Designing a nanobody against LolA

The target was the outer membrane lipoprotein carrier protein LolA from an unclassified Halobacteriales organism, possibly a single domain of it.

Target sequence: MSGASVTDTDTLLDAHAAAIQGRSYTLTVDVRTGSERSRRVLRVETPRRYLQRDTLAEPWGSATQFADGERLYIRTDYGSTVEYGSIESVNPPRSQTVQLSRAFLRLDEVRVAETRVDGDAAYELTGQYPVHPAVDTMENVTLRAVVEPDGFIRSLNISYARRSDSVRTNITRSFVYTGVDATTVERPAWVDREFNDTGERP

Starting nanobody: QVQLVESGGGLVQAGGSLRLSCAASGFTDNPLLMAWYRQAPGKEREWVAAIFALIGSKKYADSVKGRFTISRDNAKNTVYLQMNSLKPEDTAVYYCYVNNDEFYWGQGTQVTVSA

Modelled complex:
């Protein structure tokens, strides 16, 4: 990856999409807003077979989605109650990694350094913006990304403060891919417990 | 790019009704949770109603049960809050909220209920 290719964020994002296409992976997304936290762990075997676990901000509990290739099974845990459902329609999993990268990887302002991840060549991109150029309420932006030579954005870590009137809230946002070509998805026990052979609730 | 656009606020007399709308765009398919919060002057922001988008489960704060109804139009990716039998204590700025792989807030819409 040359300095010229790093200065075109859309080219990088196209390369990222190509690099991950058709592969299995685990994607962990973490967001902290002040004292609140939300976390997603998405395990993808194929675009139609995946397991997504979300820990939502208080008071909303957690949600789990399992796609088996034909149906999407859902478990929502509100703390004192648990609800189940299914839908006979499976969309490929989507994440905000592209949108987040486009918003924060301002390639004309990042430093690029060579590094290694697990013995393989990679690039570490770092940036710092006193104010985000497109959103003036985002202040003291710092970011760090690890990008592989084919353009795969392996991880992105971002911190900033968001100003709203007289209140500043510290935000951290990150994603990391692991288990590429090594992730499998196991059918959760609650699916067989809670649903009949046709995927419906008895 | 995520956008939440609220509408439907206004001034209404006690006992009246209003319908709030929040059009959501730019999300991954099937956001997990869409909700309404409200904040009265000098008070903390509090949740009012929520809908879990995939299975349609609904949750209401005790103060609004039986009077408010949350609903969603999946085709438009829009969430609604039907507010009936409004009381002066319902006066607040109402915020649309989405929790998915991150948190999103609308800018708010004012609801004022006069005696």
């Amino acid at each position: 990856m040359s300095g010229a290719s790093v200065t075109d964020t859309d080219t990088l994002l196209d390369a990222h999409a190509a690099a991950i296409q058709g592969r299995s992976y685990t994607l962990t997304v973490d967001v902290r807003t002040g004292s609140e936290r939300s976390r997603r762990v998405l395990r993808v075997e194929t675009p139609r077979r995946y397991l997504q676990r979300d820990t939502l901000a208080e008071p909303w509990g957690s949600a789990t989605q399992f796609a088996d290739g034909e149906r999407l099974y859902i478990r929502t845990d509100y703390g004192s109650t648990v609800e189940y459902g299914s839908i006979e329609s499976v969309n490929p999993p989507r994440s905000q990694t592209v949108q987040l990268s486009r918003a924060f990887l301002r390639l004309d302002e990042v430093r690029v350094a060579e590094t290694r991840v697990d013995g393989d060549a990679a690039y570490e991109l770092t940036g710092q913006y006193p104010v985000h150029p497109a959103v003036d309420t985002m202040e003291n932006v710092t970011l760090r990304a690890v990008v592989e030579p084919d353009g795969f954005i392996r991880s992105l870590n971002i911190s900033y403060a968001r100003r709203s009137d007289s209140v500043r809230t510290n935000i951290t946002r990150s994603f990391v891919y692991t288990g590429v070509d090594a992730t499998t998805v196991e059918r959760p026990a609650w699916v067989d417990r809670e649903f009949n052979d046709t995927g419906e609730r008895p | 790019q995520v956008q939440l656009v609220e509408s439907g606020g206004g001034l209404v007399q006690a006992g009246g009704s209003l319908r709030l709308s929040c059009a959501a765009s730019g999300f991954t398919d099937n956001p997990l949770l869409m909700a309404w919060y409200r904040q009265a002057p000098g008070k903390e922001r509090e949740w009012v109603a929520a809908i879990f988008a995939l299975i349609g489960s609904k949750k209401y704060a005790d103060s609004v049960k039986g009077r408010f109804t949350i609903s969603r139009d999946n085709a438009k990716n829009t969430v609604y809050l039907q507010m009936n039998s409004l009381k002066p204590e319902d006066t607040a700025v109402y915020y649309c909220y989405v929790n998915n792989d991150e948190f999103y807030w609308g800018q708010g819409t004012q609801v004022t209920v006069s005696a």

Residues are numbered sequentially along each chain, without an antibody scheme, and target residues carry the label LolA. Every structure and outcome here was computed, and nothing was measured.

The site spanned strands, loops and a helical stretch. Nanobody Leu33, Tyr37, Trp47, Ala50 and Phe52 surrounded the loop residue LolA Trp60. CDR2 lay against LolA Ile74, Tyr78 and Glu83, while CDR1 and CDR3 approached LolA Arg40, Arg94 and Arg173. Each round altered the baseline, the best design up to that point, and was compared with it.

Round 1. In Thr28Glu/Ile55Leu, the old threonine had grazed LolA Arg94 and Gln96, and the isoleucine had rested on LolA Ile74, Glu83 and Gly85. Predicted affinity increased, and this became the baseline. Glu28 formed a salt bridge with LolA Arg94 and a hydrogen bond with LolA Gln99, while Leu55 added LolA Tyr84. Charge pairing or closer packing could have helped.

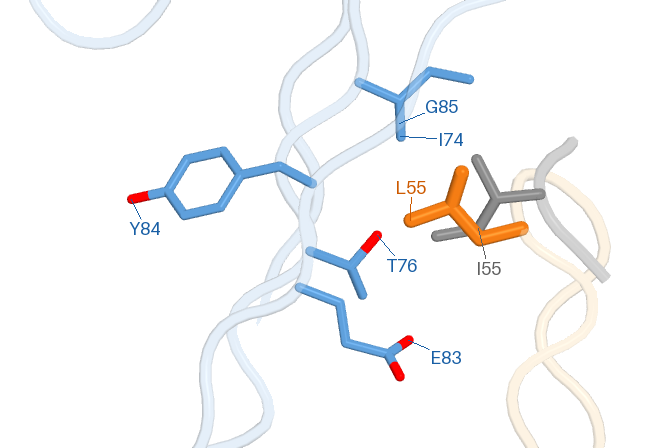
Ile55Leu beside LolA Ile74, Glu83 and Tyr84, with the old side chain gray, the new one orange and target residues blue. Each close-up shows one of several predicted models, with close polar atoms joined by dashes; the text goes by what most predictions agree on, which may be fewer bonds.

Round 2. Phe52Ala/Tyr97Lys replaced a ring lying against LolA Trp60 and Tyr78, and another that brushed LolA Trp60. The variant scored far below the baseline. The nanobody shifted, Ala52 scarcely reached LolA Tyr78, and Lys97 found no lasting partner. Stripping aromatic surface from around the tryptophan was probably costly.

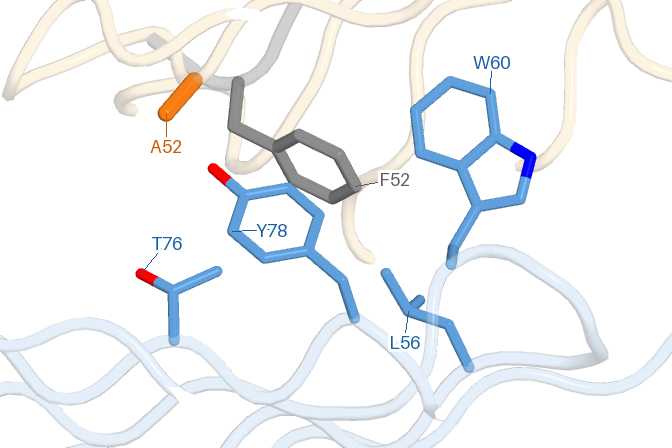
Phe52Ala with LolA Trp60 and Tyr78.

Round 3. Leu33Met/Ala50Tyr changed two residues touching LolA Trp60. A much weaker binder was predicted. Both kept that contact and Tyr50 reached LolA Tyr78, but the pose moved and Ser57 no longer packed on that tyrosine. A large ring in place of a methyl group may have crowded the site.

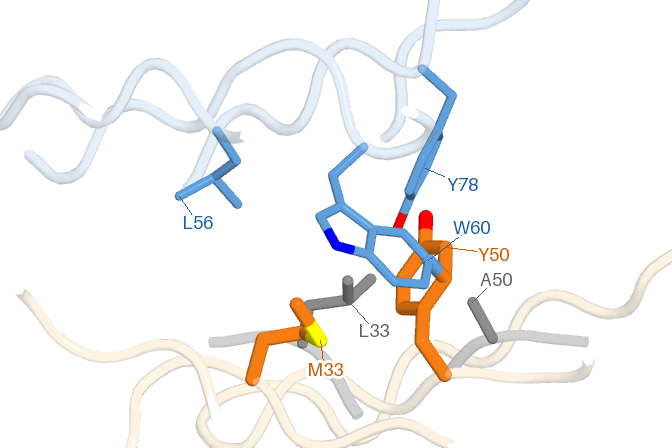
Ala50Tyr and Leu33Met near LolA Trp60 and Tyr78.

Round 4. Before Leu33Phe/Asn100Asp, the leucine touched LolA Trp60 and the asparagine hydrogen-bonded to LolA Arg40. Predicted affinity decreased. Phe33 stayed on the tryptophan, and Asp100 and Asp29 both paired with LolA Arg94, while Glu28 lost its links to LolA Arg94 and Gln99. The acids may have been competing for one arginine.

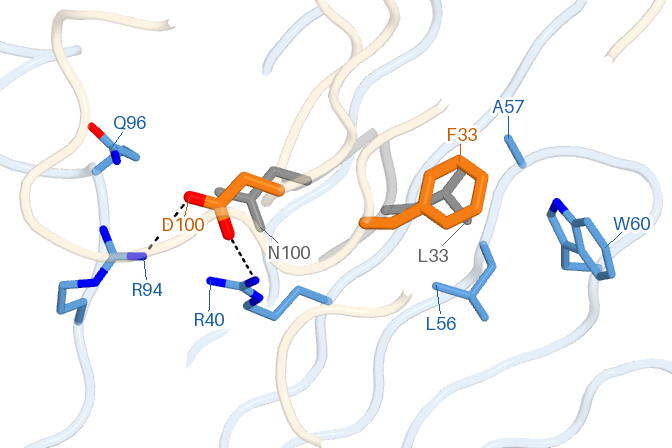
Asn100Asp and Leu33Phe with LolA Arg40, Trp60 and Arg94.

Round 5. Ala35Tyr/Phe103Asn altered an alanine against LolA Trp60 and a ring spread across LolA Val31, Thr33, Glu36 to Ser38, and Ala57. The design scored far lower and could not be placed reliably on the target. Crowding at 35 or lost nonpolar surface at 103 might have been responsible.

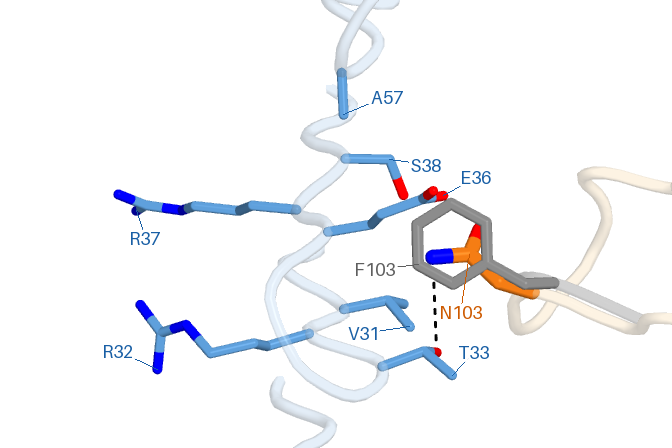
Phe103Asn near LolA Val31, Thr33 and Ser38.

Round 6. Leu55Phe/Asp101Asn replaced the leucine on LolA Ile74 and Glu83 to Gly85, and an acid salt-bridged to LolA Arg40. Predicted affinity fell sharply. Phe55 retained only LolA Ile74 and Gly85, and neutral Asn101 touched the arginine without the ionic bond. Either loss could explain the fall.

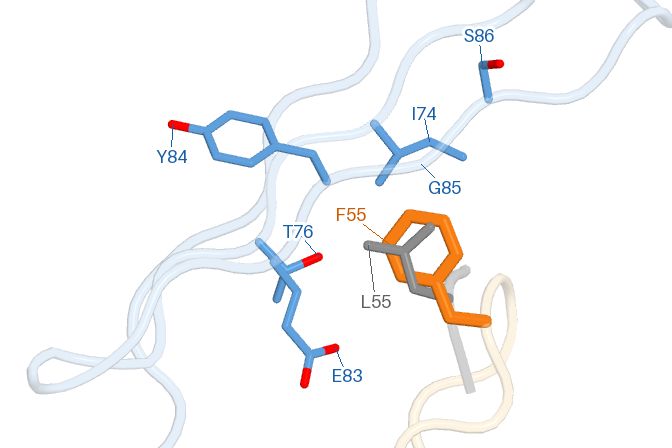
Leu55Phe with LolA Ile74, Glu83, Tyr84 and Gly85.

Round 7. Leu32Lys/Leu55Gly exchanged two leucines, one against LolA Asp54 and Leu56, the other on the patch around LolA Ile74. The result was expected to be a far weaker binder. No dependable pose emerged, perhaps because two hydrophobic contacts were given up at once.

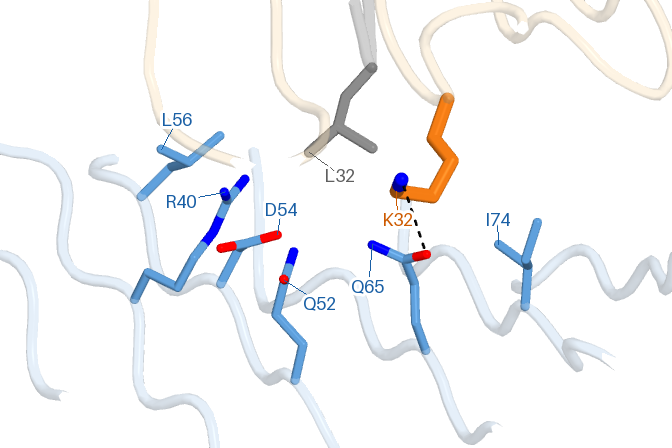
Leu32Lys near LolA Asp54 and Leu56.

Round 8. Lys59Thr/Tyr97His involved two neighbors of LolA Trp60, the tyrosine touching it only lightly. The pair scored well below the baseline. Thr59 met LolA Trp60 and Tyr78, but His97 made no steady contact and Tyr37 lost its packing on the tryptophan. The cluster there seemed to have loosened.

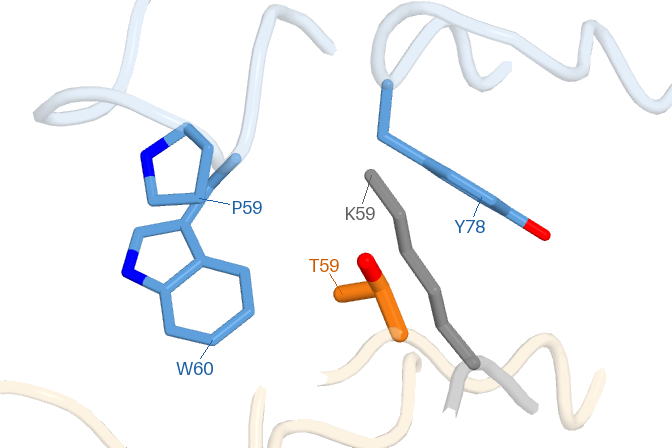
Lys59Thr beside LolA Trp60 and Tyr78.

Round 9. Leu33Ile/Lys59Tyr again changed two residues lying against LolA Trp60. Predicted affinity went down. Ile33 added LolA Leu56, and Tyr59 lay on LolA Tyr78 and hydrogen-bonded to LolA Glu83. Those gains possibly failed to offset losing the Glu28 salt bridge and Ser57's packing.

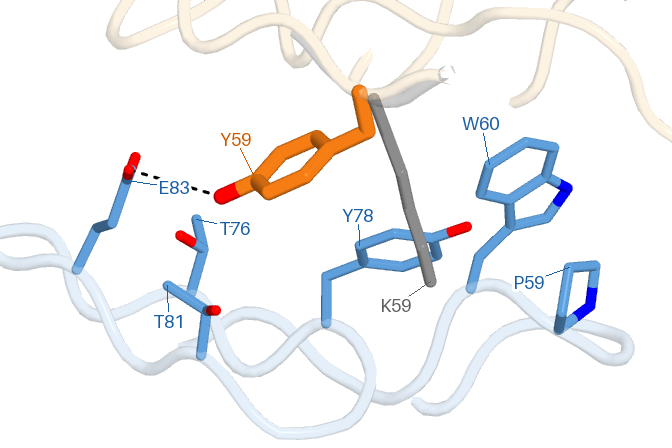
Lys59Tyr with LolA Trp60, Tyr78 and Glu83.

Round 10. Leu32Tyr/Leu55Tyr/Ser57Arg replaced the leucines of round 7 and a serine hydrogen-bonded to LolA Tyr78 and Glu83. It scored far below the baseline, and its placement was uncertain. Three larger side chains may have been more than the interface could accommodate.

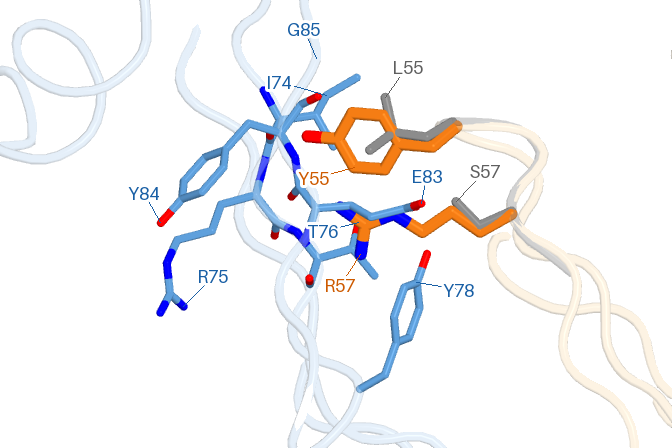
Leu55Tyr and Ser57Arg laid onto the earlier design's pose, near LolA Ile74, Tyr78 and Glu83.

Round 11. Leu55Asn/Ser57Arg revisited the leucine on LolA Ile74 and the serine bonded to LolA Tyr78 and Glu83. A much weaker binder was expected. In a shifted pose, Arg57 paired with LolA Glu83, but Asn55 had no stable partner. The salt bridge apparently could not make up for the lost packing and hydrogen bonding.

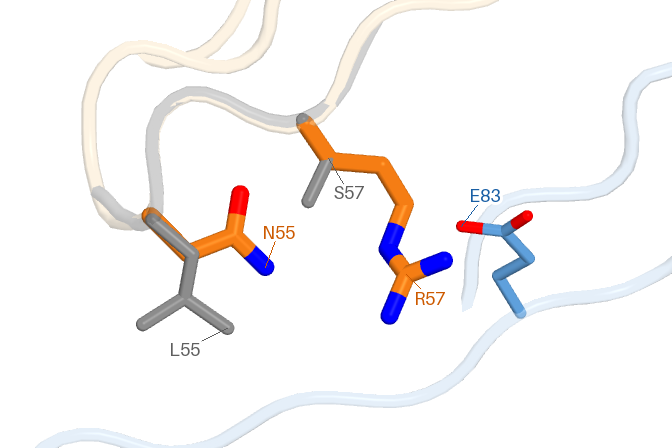
Leu55Asn and Ser57Arg with LolA Glu83, the old binder laid onto the new pose.

Round 12. Leu32Thr/Ala35Leu changed contacts with LolA Asp54 and Leu56, and with LolA Trp60, respectively. Predicted affinity was about the same, so the baseline stayed. Thr32 hydrogen-bonded to the aspartate and Leu35 met the tryptophan. As the pose moved, Glu28 traded LolA Arg94 for LolA Arg40, and gains and losses seemingly balanced.

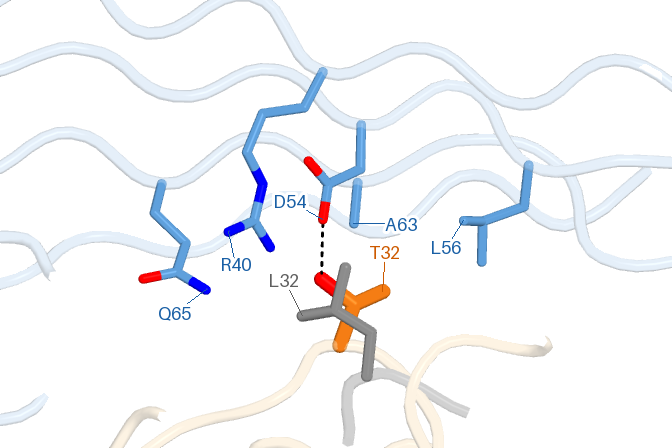
Leu32Thr near LolA Asp54 and Leu56.

Round 13. Asn30Asp/Phe103Val altered an asparagine with no regular target contact and the ring spanning LolA Val31 to Ala57. The variant scored above the baseline and took its place. Val103 made backbone hydrogen bonds to LolA Thr33 and Arg162, perhaps because a smaller side chain let the loop approach. Asp30 touched nothing steadily, though its charge may have suited the site's arginines. Asp29 took over the LolA Arg94 salt bridge from Glu28.

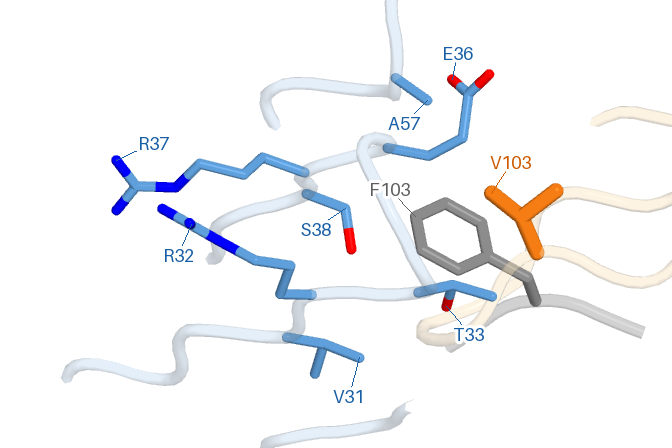
Phe103Val with LolA Val31, Thr33 and Glu36.

Round 14. Asp29Ser/Ala53Ile/Asn99Gln replaced that salt-bridging aspartate, an alanine without steady contact, and an asparagine skimming LolA Ser38, Leu56 and Ala57. It was expected to be a stronger binder and became the baseline. The pose shifted, and Ser29 hydrogen-bonded to LolA Arg40, Arg94 and Gln96, while the backbones of Gly26 and Glu28 gained bonds nearby. Nanobody Gln99 packed on LolA Leu56 and bonded to the LolA Ala57 backbone; Ile53 stayed out of contact. This network plausibly outweighed the lost ion pair.

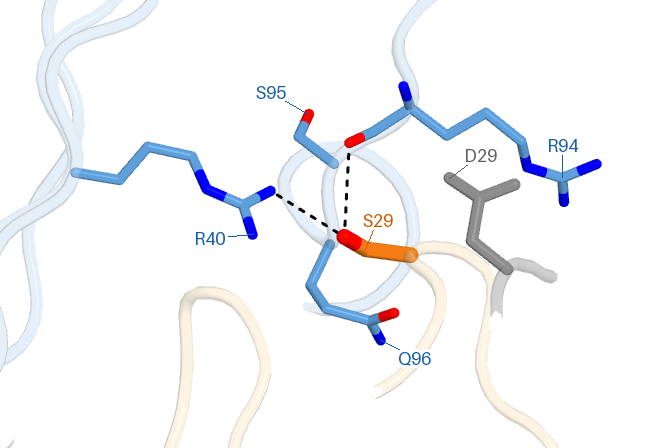
Asp29Ser with LolA Arg40, Arg94 and Gln96, the old binder laid onto the new pose.

Round 15. Before Tyr97Trp/Val103Leu/Tyr104Leu, Tyr97 lay on LolA Trp60, Val103 now only grazed LolA Ser38, and Tyr104 hydrogen-bonded to LolA Gln96. The design scored level with the baseline and was not kept. Trp97 bonded to LolA Glu36 and Leu103 covered the former phenylalanine's patch. Leu104 lost contact and Ser29 lost hydrogen bonds, which probably cancelled the gains.

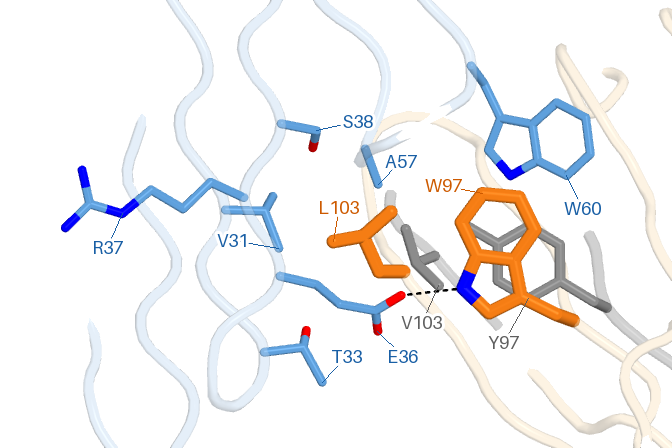
Val103Leu and Tyr97Trp with LolA Val31, Glu36 and Trp60.

Round 16. Lys59Arg/Asp101Trp changed a lysine by then just brushing LolA Tyr78 and the acid bonded to LolA Arg40 and Gln96. Predicted affinity decreased. Arg59 bonded to the LolA Tyr78 backbone and Trp101 lay on LolA Val29 and Val31. Both Asp101's salt bridge and Ser29's bond to LolA Arg40 were gone, suggesting that the arginine needed polar partners.

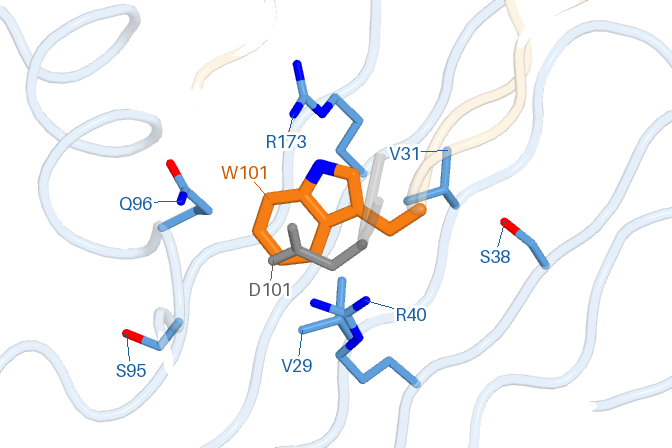
Asp101Trp near LolA Val29, Val31, Arg40 and Gln96.

Round 17. Ser29Gly/Leu33Pro/Ser57Tyr replaced both hydrogen-bonding serines, one by LolA Arg40 and the other by LolA Tyr78 and Glu83, along with a leucine on LolA Trp60. It scored far below the baseline. Pro33 and Tyr57 still packed against the target, but Gly29 hardly reached LolA Arg94. Losing both sets of hydrogen bonds was a likely cause.

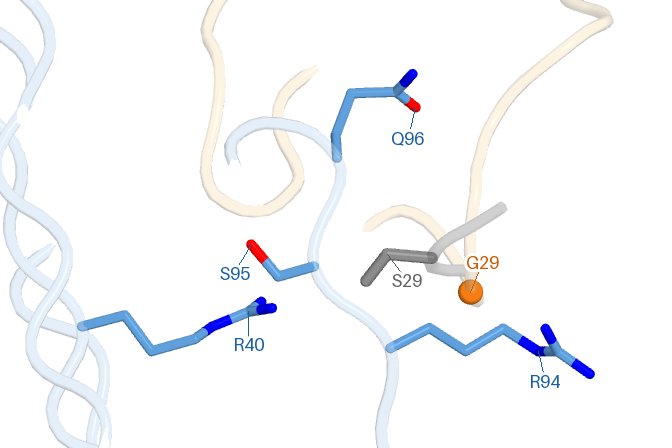
Ser29Gly with LolA Arg40, Arg94 and Gln96.

The best design came from round 14 and carried Thr28Glu/Asp29Ser/Asn30Asp/Ala53Ile/Ile55Leu/Asn99Gln/Phe103Val. It scored far above the starting nanobody, with a confidently predicted interface.

Final nanobody: QVQLVESGGGLVQAGGSLRLSCAASGFESDPLLMAWYRQAPGKEREWVAAIFILLGSKKYADSVKGRFTISRDNAKNTVYLQMNSLKPEDTAVYYCYVQNDEVYWGQGTQVTVSA

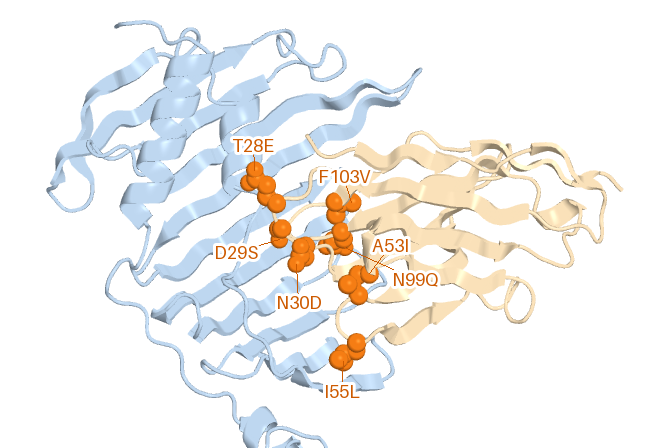
The final complex, target pale blue and nanobody pale orange, with side chains that differ from the start as orange spheres.

No replacement was tested alone, so the lessons remain inferences. The predictions favored a largely nonpolar cradle for LolA Trp60, built from Leu33, Tyr37, Trp47, a small Ala50, Phe52 and a large aromatic at 97. Against LolA Ile74 and Glu83 to Gly85, they favored a branched aliphatic residue at 55, with a small hydroxyl at 57 for LolA Tyr78 and Glu83. Around LolA Arg40 and Arg94 to Gln99, they favored hydrogen bonds from Ser29 and the CDR1 backbone, plus acids at 101 and 102 for LolA Arg40 and Arg173. Position 103 tolerated several nonpolar sizes. The changes to avoid, on these predictions, were removing the ring at 52, putting tyrosine at 35 or 50, enlarging 57, neutralizing 101, and making 55 aromatic, polar or glycine.